Swapping side chains on a nanobody against a Bacteroidota transposase

The nanobody covered a largely helical surface of a transposase from Bacteroidota, where charged and polar side chains lay among a few leucines. Every structure and binding outcome here was a prediction from a modeled interface, not a measurement.

Target sequence: MSLQKQGISLNKLRRYQLILELYHRHKTEDIADAVVLRKYIYPVYPISRTTLWTILTTPVNKELRELETQINQQQQLFS

Starting nanobody: EVQLVESGGGQVETGGSLRLSCQASGSIASLDYMAWFRQRPGKEREFVATILTTTDFITYGSSVKGRFTISRDNAKSTVYLQMNSLKPEDTAVYYCYAALGIRPSWGQGTQVTVSS

Backbone model:
């Protein structure tokens, strides 16, 4: 994966991480995902319901760890 | 399913300090979200603090910012909440919360009582 694509993927996953933080902060009550999205996520991150579902089904933390490891290894090769 | 066990609660006088611990049954580095919540008497459960498990991005509730510090030790699978300058308003059951994707896990809670 190119350095540019790694940077784009890293920023996307960090954004997903922030959206997951908002979701879990507010989904701790018995309220529907659509309500959590409308009331608490959309005013900060105007995403679609489909995008929220993609985020919720992505192993975000695992992918972030893997990408950061790859970046560090590449930096060691080029330093 | 992640199992969470809180400890460190107790009674303390106003101005005192307590340190809460939350030990997870697996690696916390693989979790998407870890946080502390609390439920004060007669109130709904409220957010206290979170630490993102792959970065050191930290957020606090406005009522505890500057007084509470969240931290983690991945080797011990533990998240901590250092509570300083405690006030009677901080009296609550404190809950550890973790999530992987959409799957939440709650601890049983630990009582913190701050006497005047």
């Amino acid at each position: 994966m190119s350095l540019q694509k790694q940077g784009i993927s890293l920023n996307k996953l960090r954004r997903y991480q922030l959206i997951l933080e908002l979701y879990h902060r507010h989904k701790t009550e018995d309220i529907a995902d659509a309500v959590v999205l409308r009331k608490y996520i959309y005013p900060v991150y105007p995403i679609s319901r489909t995008t929220l579902w993609t985020i919720l089904t992505t192993p975000v933390n695992k992918e972030l760890r893997e990408l950061e490891t790859q970046i560090n290894q590449q930096q060691q090769l080029f330093s | 399913e992640v199992q969470l066990v809180e400890s460190g609660g107790g009674q303390v006088e106003t101005g005192g300090s307590l340190r809460l611990s939350c030990q997870a049954s697996g690696s916390i580095a693989s979790l998407d979200y870890m946080a502390w919540f609390r439920q004060r008497p007669g109130k709904e459960r409220e957010f206290v603090a979170t630490i993102l498990t792959t970065t050191d991005f930290i957020t606090y509730g406005s009522s505890v910012k500057g007084r509470f510090t969240i931290s983690r030790d991945n080797a011990k699978s533990t998240v901590y909440l250092q509570m300083n300058s405690l006030k009677p308003e901080d009296t609550a059951v404190y809950y550890c919360y973790a999530a992987l994707g959409i799957r939440p896990s709650w601890g049983q809670g630990t009582q913190v009582t701050v006497s005047s």

Numbering ran sequentially along each chain, not by an antibody scheme. Initially, the binder's CDR1 loop lay along target Leu20, Glu21, His24, Asn61 and Arg65, CDR2 met Gln17, Leu18, Glu21 and Asn61, and CDR3 reached His24, Thr28 and Leu56. Each trial applied swaps to the current lead, the best design so far.

The first trial combined the binder swaps Leu52Gln and Ala99His. Leu52, in CDR2, had rested against target Gln17 and Glu21, and Ala99, in CDR3, against His24. The variant showed far poorer predicted binding. It could not be placed reliably on the target, and neither swap could be blamed alone.

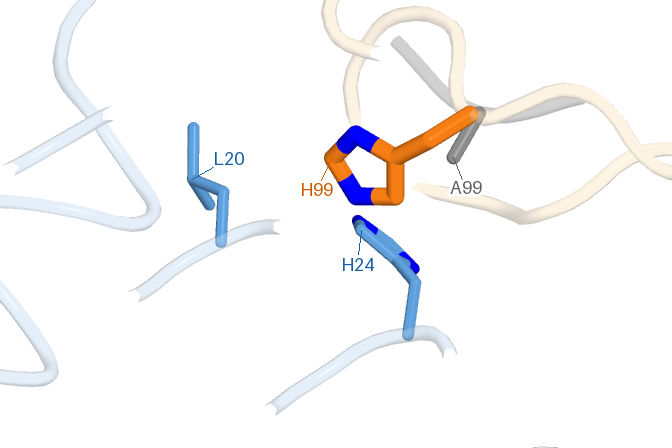
Ala99His is overlaid on the earlier pose near target Leu20 and His24, with the old side chain gray, the new one orange and target residues blue. Throughout, dashed lines are the polar contacts of just the one model drawn; the text counts only contacts that most of the models share.

Next came Tyr97Ile in CDR3, where the tyrosine had hydrogen-bonded to target His24 and leaned on His24 and Thr28. Once it was introduced, the predicted interaction weakened sharply. No dependable pose emerged, perhaps because a short, branched side chain could not replace a flat ring.

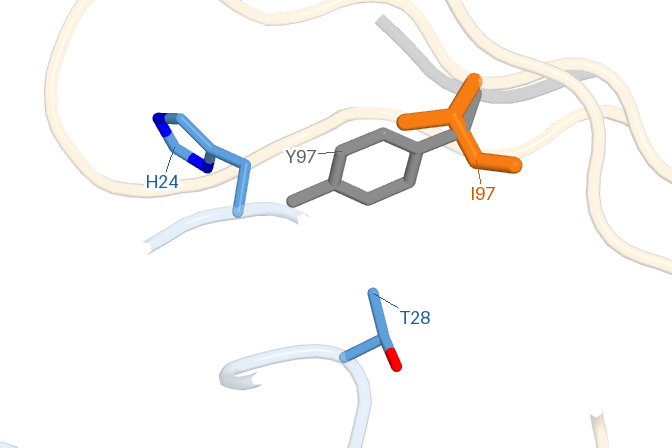
Tyr97Ile is overlaid on the earlier pose near target His24 and Thr28.

Ala29Leu changed a CDR1 residue whose backbone had hydrogen-bonded to target Arg65. In terms of predicted binding, it was an improvement and became the current lead. Leucine kept the same backbone bond, so the contacts did not explain the gain.

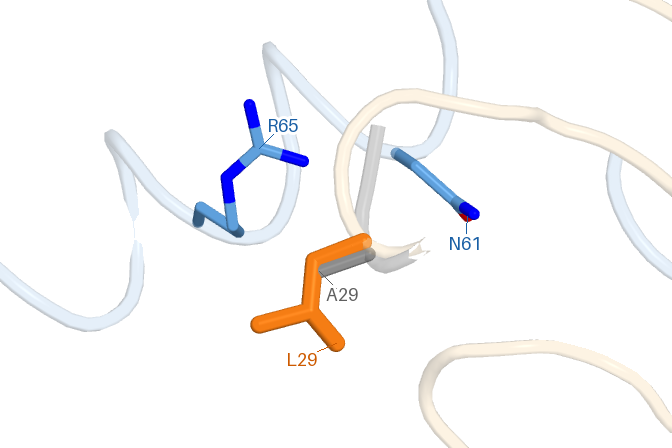
Ala29Leu is shown with target Asn61 and Arg65.

Tyr33Asp replaced a CDR1 ring that had lain against target Glu21 and His24. The mutant looked like a large step backward in the model. Its placement was uncertain; aspartate probably gave up the ring's broad contact while bringing negative charge near Glu21.

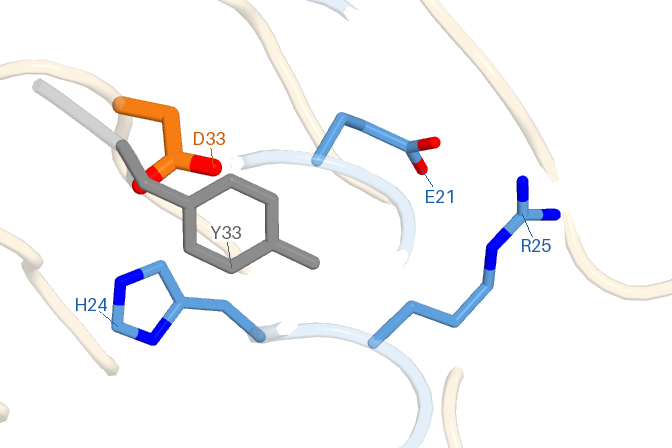
Tyr33Asp is overlaid on the earlier pose near target Glu21, His24 and Arg25.

Tyr97Leu revisited the tyrosine that still touched and hydrogen-bonded to target His24. This variant showed much poorer predicted binding. Like the isoleucine variant, it found no reliable pose, suggesting that a hydrophobic side chain without a ring was not enough here.

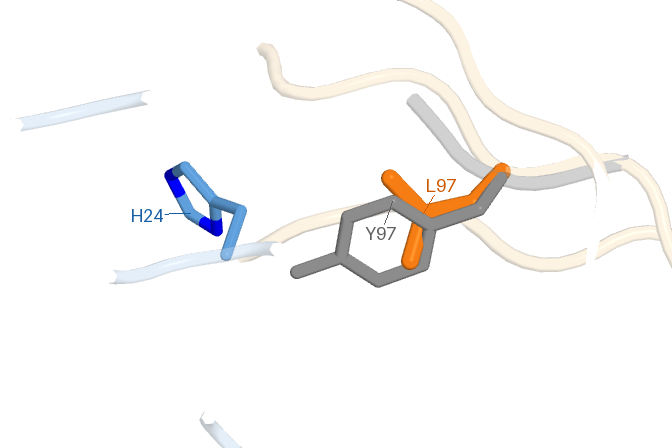
Tyr97Leu is overlaid on the earlier pose near target His24.

Leu52Ala trimmed a side chain that now only grazed target Gln17. With this swap, the modeled interaction weakened greatly. The binder had no convincing placement. So faint a contact hardly explained that, though leucine's bulk may have supported the shape of CDR2.

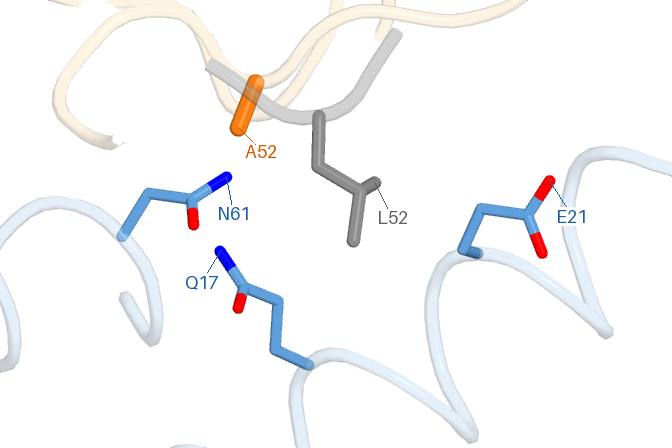
Leu52Ala is shown with target Gln17, Glu21 and Asn61.

Met34Ile altered a CDR1 residue with no consistent target contact. For predicted binding, it was neither a clear gain nor a loss, and the current lead stood. Isoleucine also stayed off the target, as might be expected of a hydrophobic exchange outside the interface.

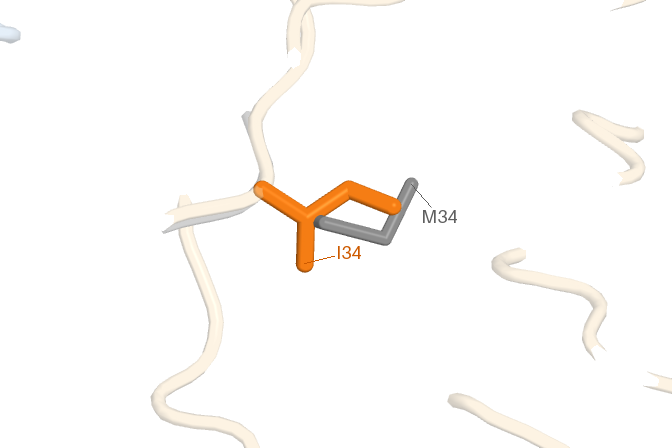
Met34Ile is shown with no target residue close enough to draw.

Ser30Asp changed a CDR1 serine that had just brushed target Arg65. The mutant looked like a computed improvement and was carried forward. Aspartate formed a salt bridge with Arg65 and rested against Lys62, although binder Phe37 lost contact with Arg25. A negative charge probably suited this positive patch.

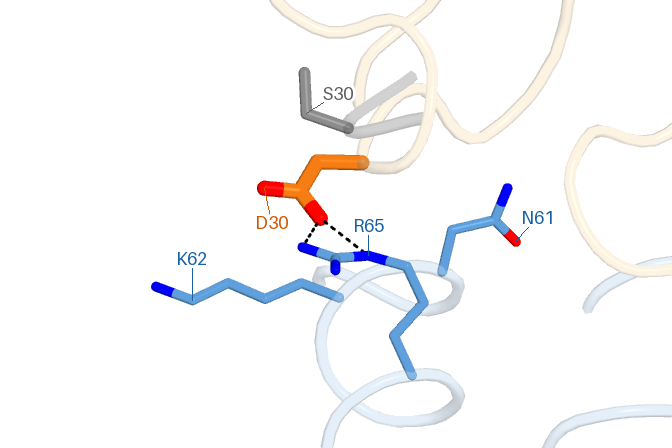
Ser30Asp is shown with target Asn61, Lys62 and Arg65.

Thr54Asn and Thr59Lys came together in CDR2. Thr54 had hydrogen-bonded to target Gln17 and touched Asn61, while Thr59 had skimmed Glu21 and Arg25. The variant showed better predicted binding, and both swaps were kept. Asn54 hydrogen-bonded to the backbone of Asn61, and the backbone of binder Thr53 gained a bond to Gln17. Lys59 lay against Glu21 and Arg25, close to the arginine's like charge. Either swap might have supplied the gain.

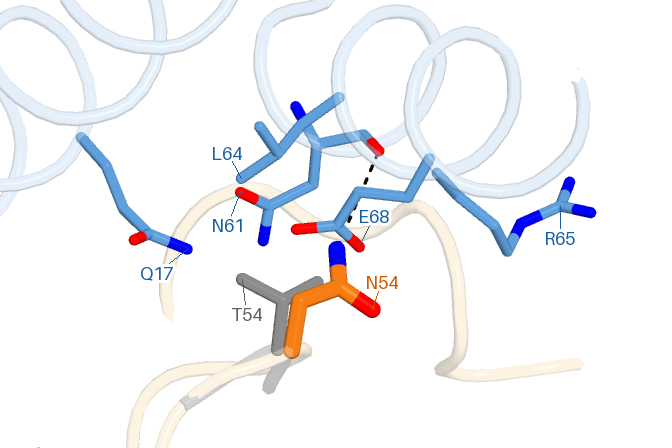
Thr54Asn is shown with target residues including Gln17, Asn61 and Arg65.

Asp32Val replaced a CDR1 residue that had touched target Leu20 and hydrogen-bonded to the backbone of Val60 and Asn61. Once valine was in place, the predicted interaction weakened substantially. It still touched Leu20 but lost those bonds, and binder Asp30 left Lys62. New bonds from binder Leu29 and Asn54 apparently could not compensate. The site seemed to need a polar side chain to engage the target's backbone.

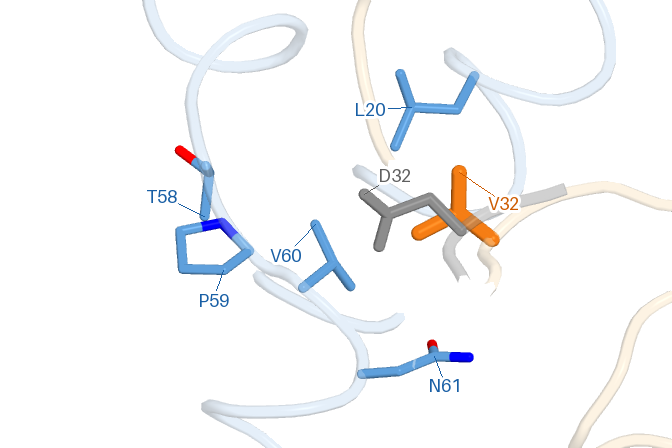
Asp32Val is shown with target residues including Leu20, Val60 and Asn61.

Ala99Gln lengthened the CDR3 residue that had sat against target His24. In terms of modeled binding, it was an advance and became the current lead. Glutamine only grazed Leu56, but the whole pose shifted. Binder Asp32 gained contact with target Pro59, Leu52 with His24 and Asn54 with Gln17, while binder Tyr33 and Thr50 left Glu21 and Phe47 left Arg25. The benefit probably came from this reseating.

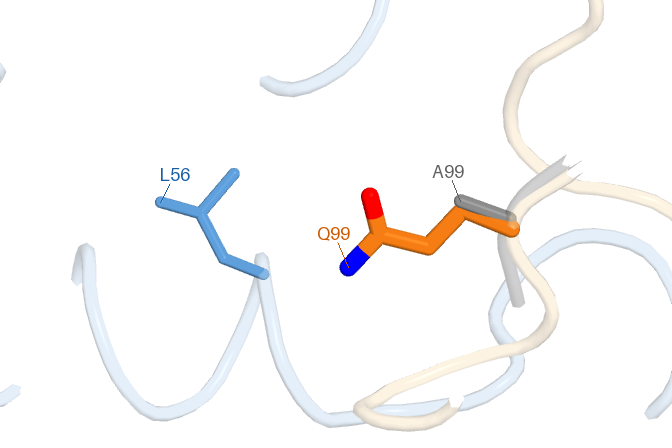
Ala99Gln is shown near target Leu56, with the old binder overlaid on the new pose.

The next trial paired Asn54Gln with Leu100Gly. Asn54 had by then hydrogen-bonded to target Gln17, Glu21 and Asn61, and Leu100, in CDR3, had rested on Pro59 and Lys62. The mutant looked like a major predicted setback. No trustworthy pose remained. A longer amide might have misaligned the bonds, or glycine might have removed needed packing and loosened the loop.

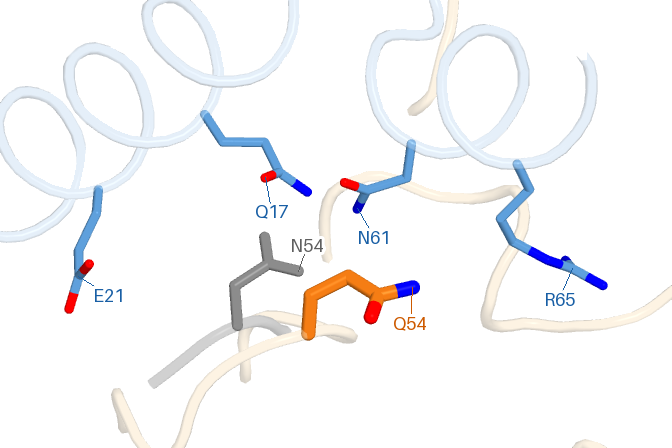
Asn54Gln is shown with target Gln17, Glu21, Asn61 and Arg65.

Pro104Tyr changed a CDR3 residue without lasting target contact. The variant showed far poorer predicted binding. Tyrosine also stayed clear of the target, while binder Asn54 lost its bonds to Glu21. The contacts offered no clear explanation, though proline's rigidity may have helped shape CDR3.

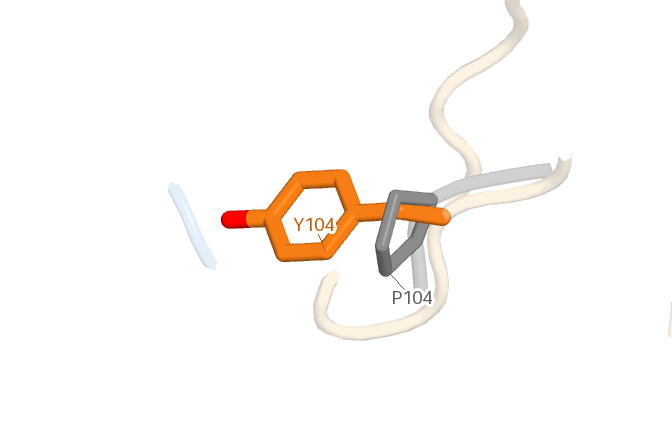
Pro104Tyr is shown with no target residue close enough to draw.

Asp32Asn was combined with Tyr97Phe. Asp32 had touched target Leu20 and Pro59 and bonded to the backbone of Val60 and Asn61, whereas Tyr97 no longer held a steady contact. With both introduced, the predicted interaction strengthened, and both were carried forward. Asn32 kept those contacts and added a bond to the Thr58 backbone, plausibly because an amide can donate as well as accept hydrogen bonds. Phe97 retained a ring but stayed off the target. Binder Asp30 and Ile102 gained backbone-to-backbone bonds with Lys62 and Leu56, respectively, while Asn54 lost its bonds to Glu21. Neither swap could be credited alone.

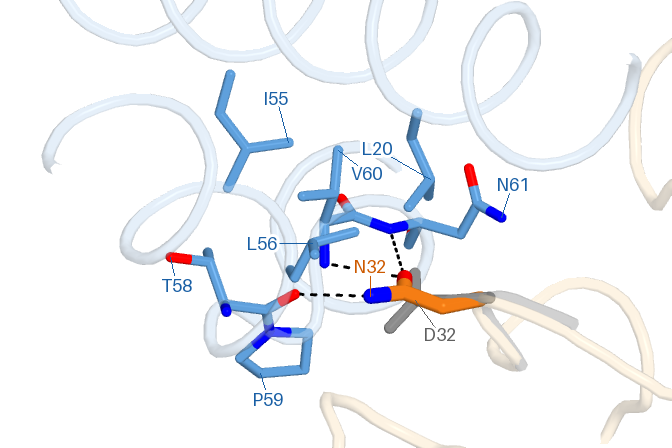
Asp32Asn is shown with target residues including Leu20, Thr58, Val60 and Asn61.

Leu100Lys replaced the leucine lying against target Pro59 and Lys62. For predicted binding, it was a large step backward. The complex could not be modeled with confidence. Lysine likely fitted the proline less well and brought positive charge beside Lys62.

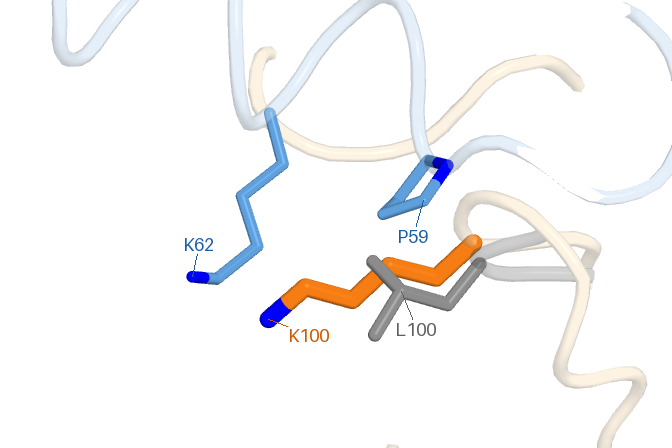
Leu100Lys is overlaid on the earlier pose near target Pro59 and Lys62.

Leu29Asp and Asp30Gln were tried together. Leu29 had come to rest against target Arg65, while Asp30 had salt-bridged to Arg65 and engaged Lys62. The mutant looked far worse in the prediction. It had no dependable pose. Moving the charge one position along may have sacrificed the packing, the salt bridge or both.

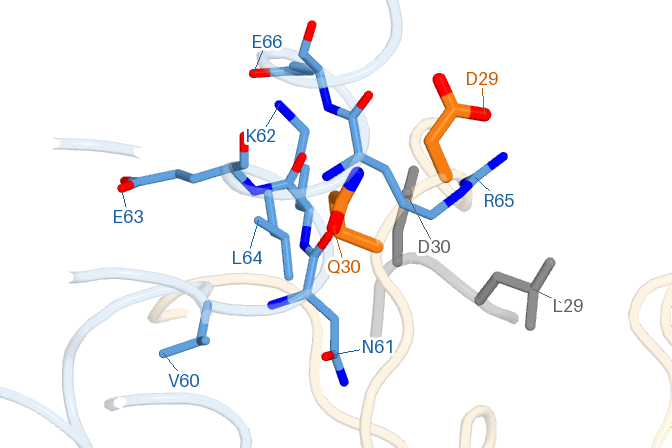
Leu29Asp and Asp30Gln are overlaid on the earlier pose near target residues including Lys62 and Arg65.

The best design overall carried Ala29Leu, Ser30Asp, Asp32Asn, Thr54Asn, Thr59Lys, Tyr97Phe and Ala99Gln. It was predicted to bind far better than the start, with a confidently modeled interface.

Final nanobody: EVQLVESGGGQVETGGSLRLSCQASGSILDLNYMAWFRQRPGKEREFVATILTNTDFIKYGSSVKGRFTISRDNAKSTVYLQMNSLKPEDTAVYYCFAQLGIRPSWGQGTQVTVSS

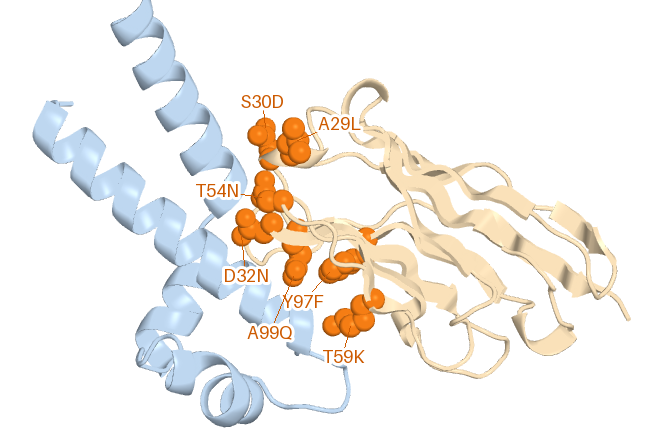
The final complex is shown with the target pale blue, the binder pale orange and the changed side chains as orange spheres.

The predictions favored a binder whose CDR1 gripped the target from Thr58 to Arg65: leucine at position 29 against Arg65, an acid at 30 beside Lys62 and Arg65, and a small polar side chain at 32 bonding to the target's backbone. In CDR3, hydrophobic Leu100 covered target Pro59 and Lys62, while Ile102, never varied, met Trp53, Leu56 and Thr57. Binder Tyr33 and Leu52 lay against target His24, Asn54 bonded to Asn61, and Lys59 reached the backbone of His24 and Lys27.

Away from steady contacts, the predictions also favored glutamine at binder position 99, an aromatic ring at 97 and proline at 104. They argued against valine at 32, aspartate at 33, alanine at 52, aliphatic replacements at 97 and positive charge at 100.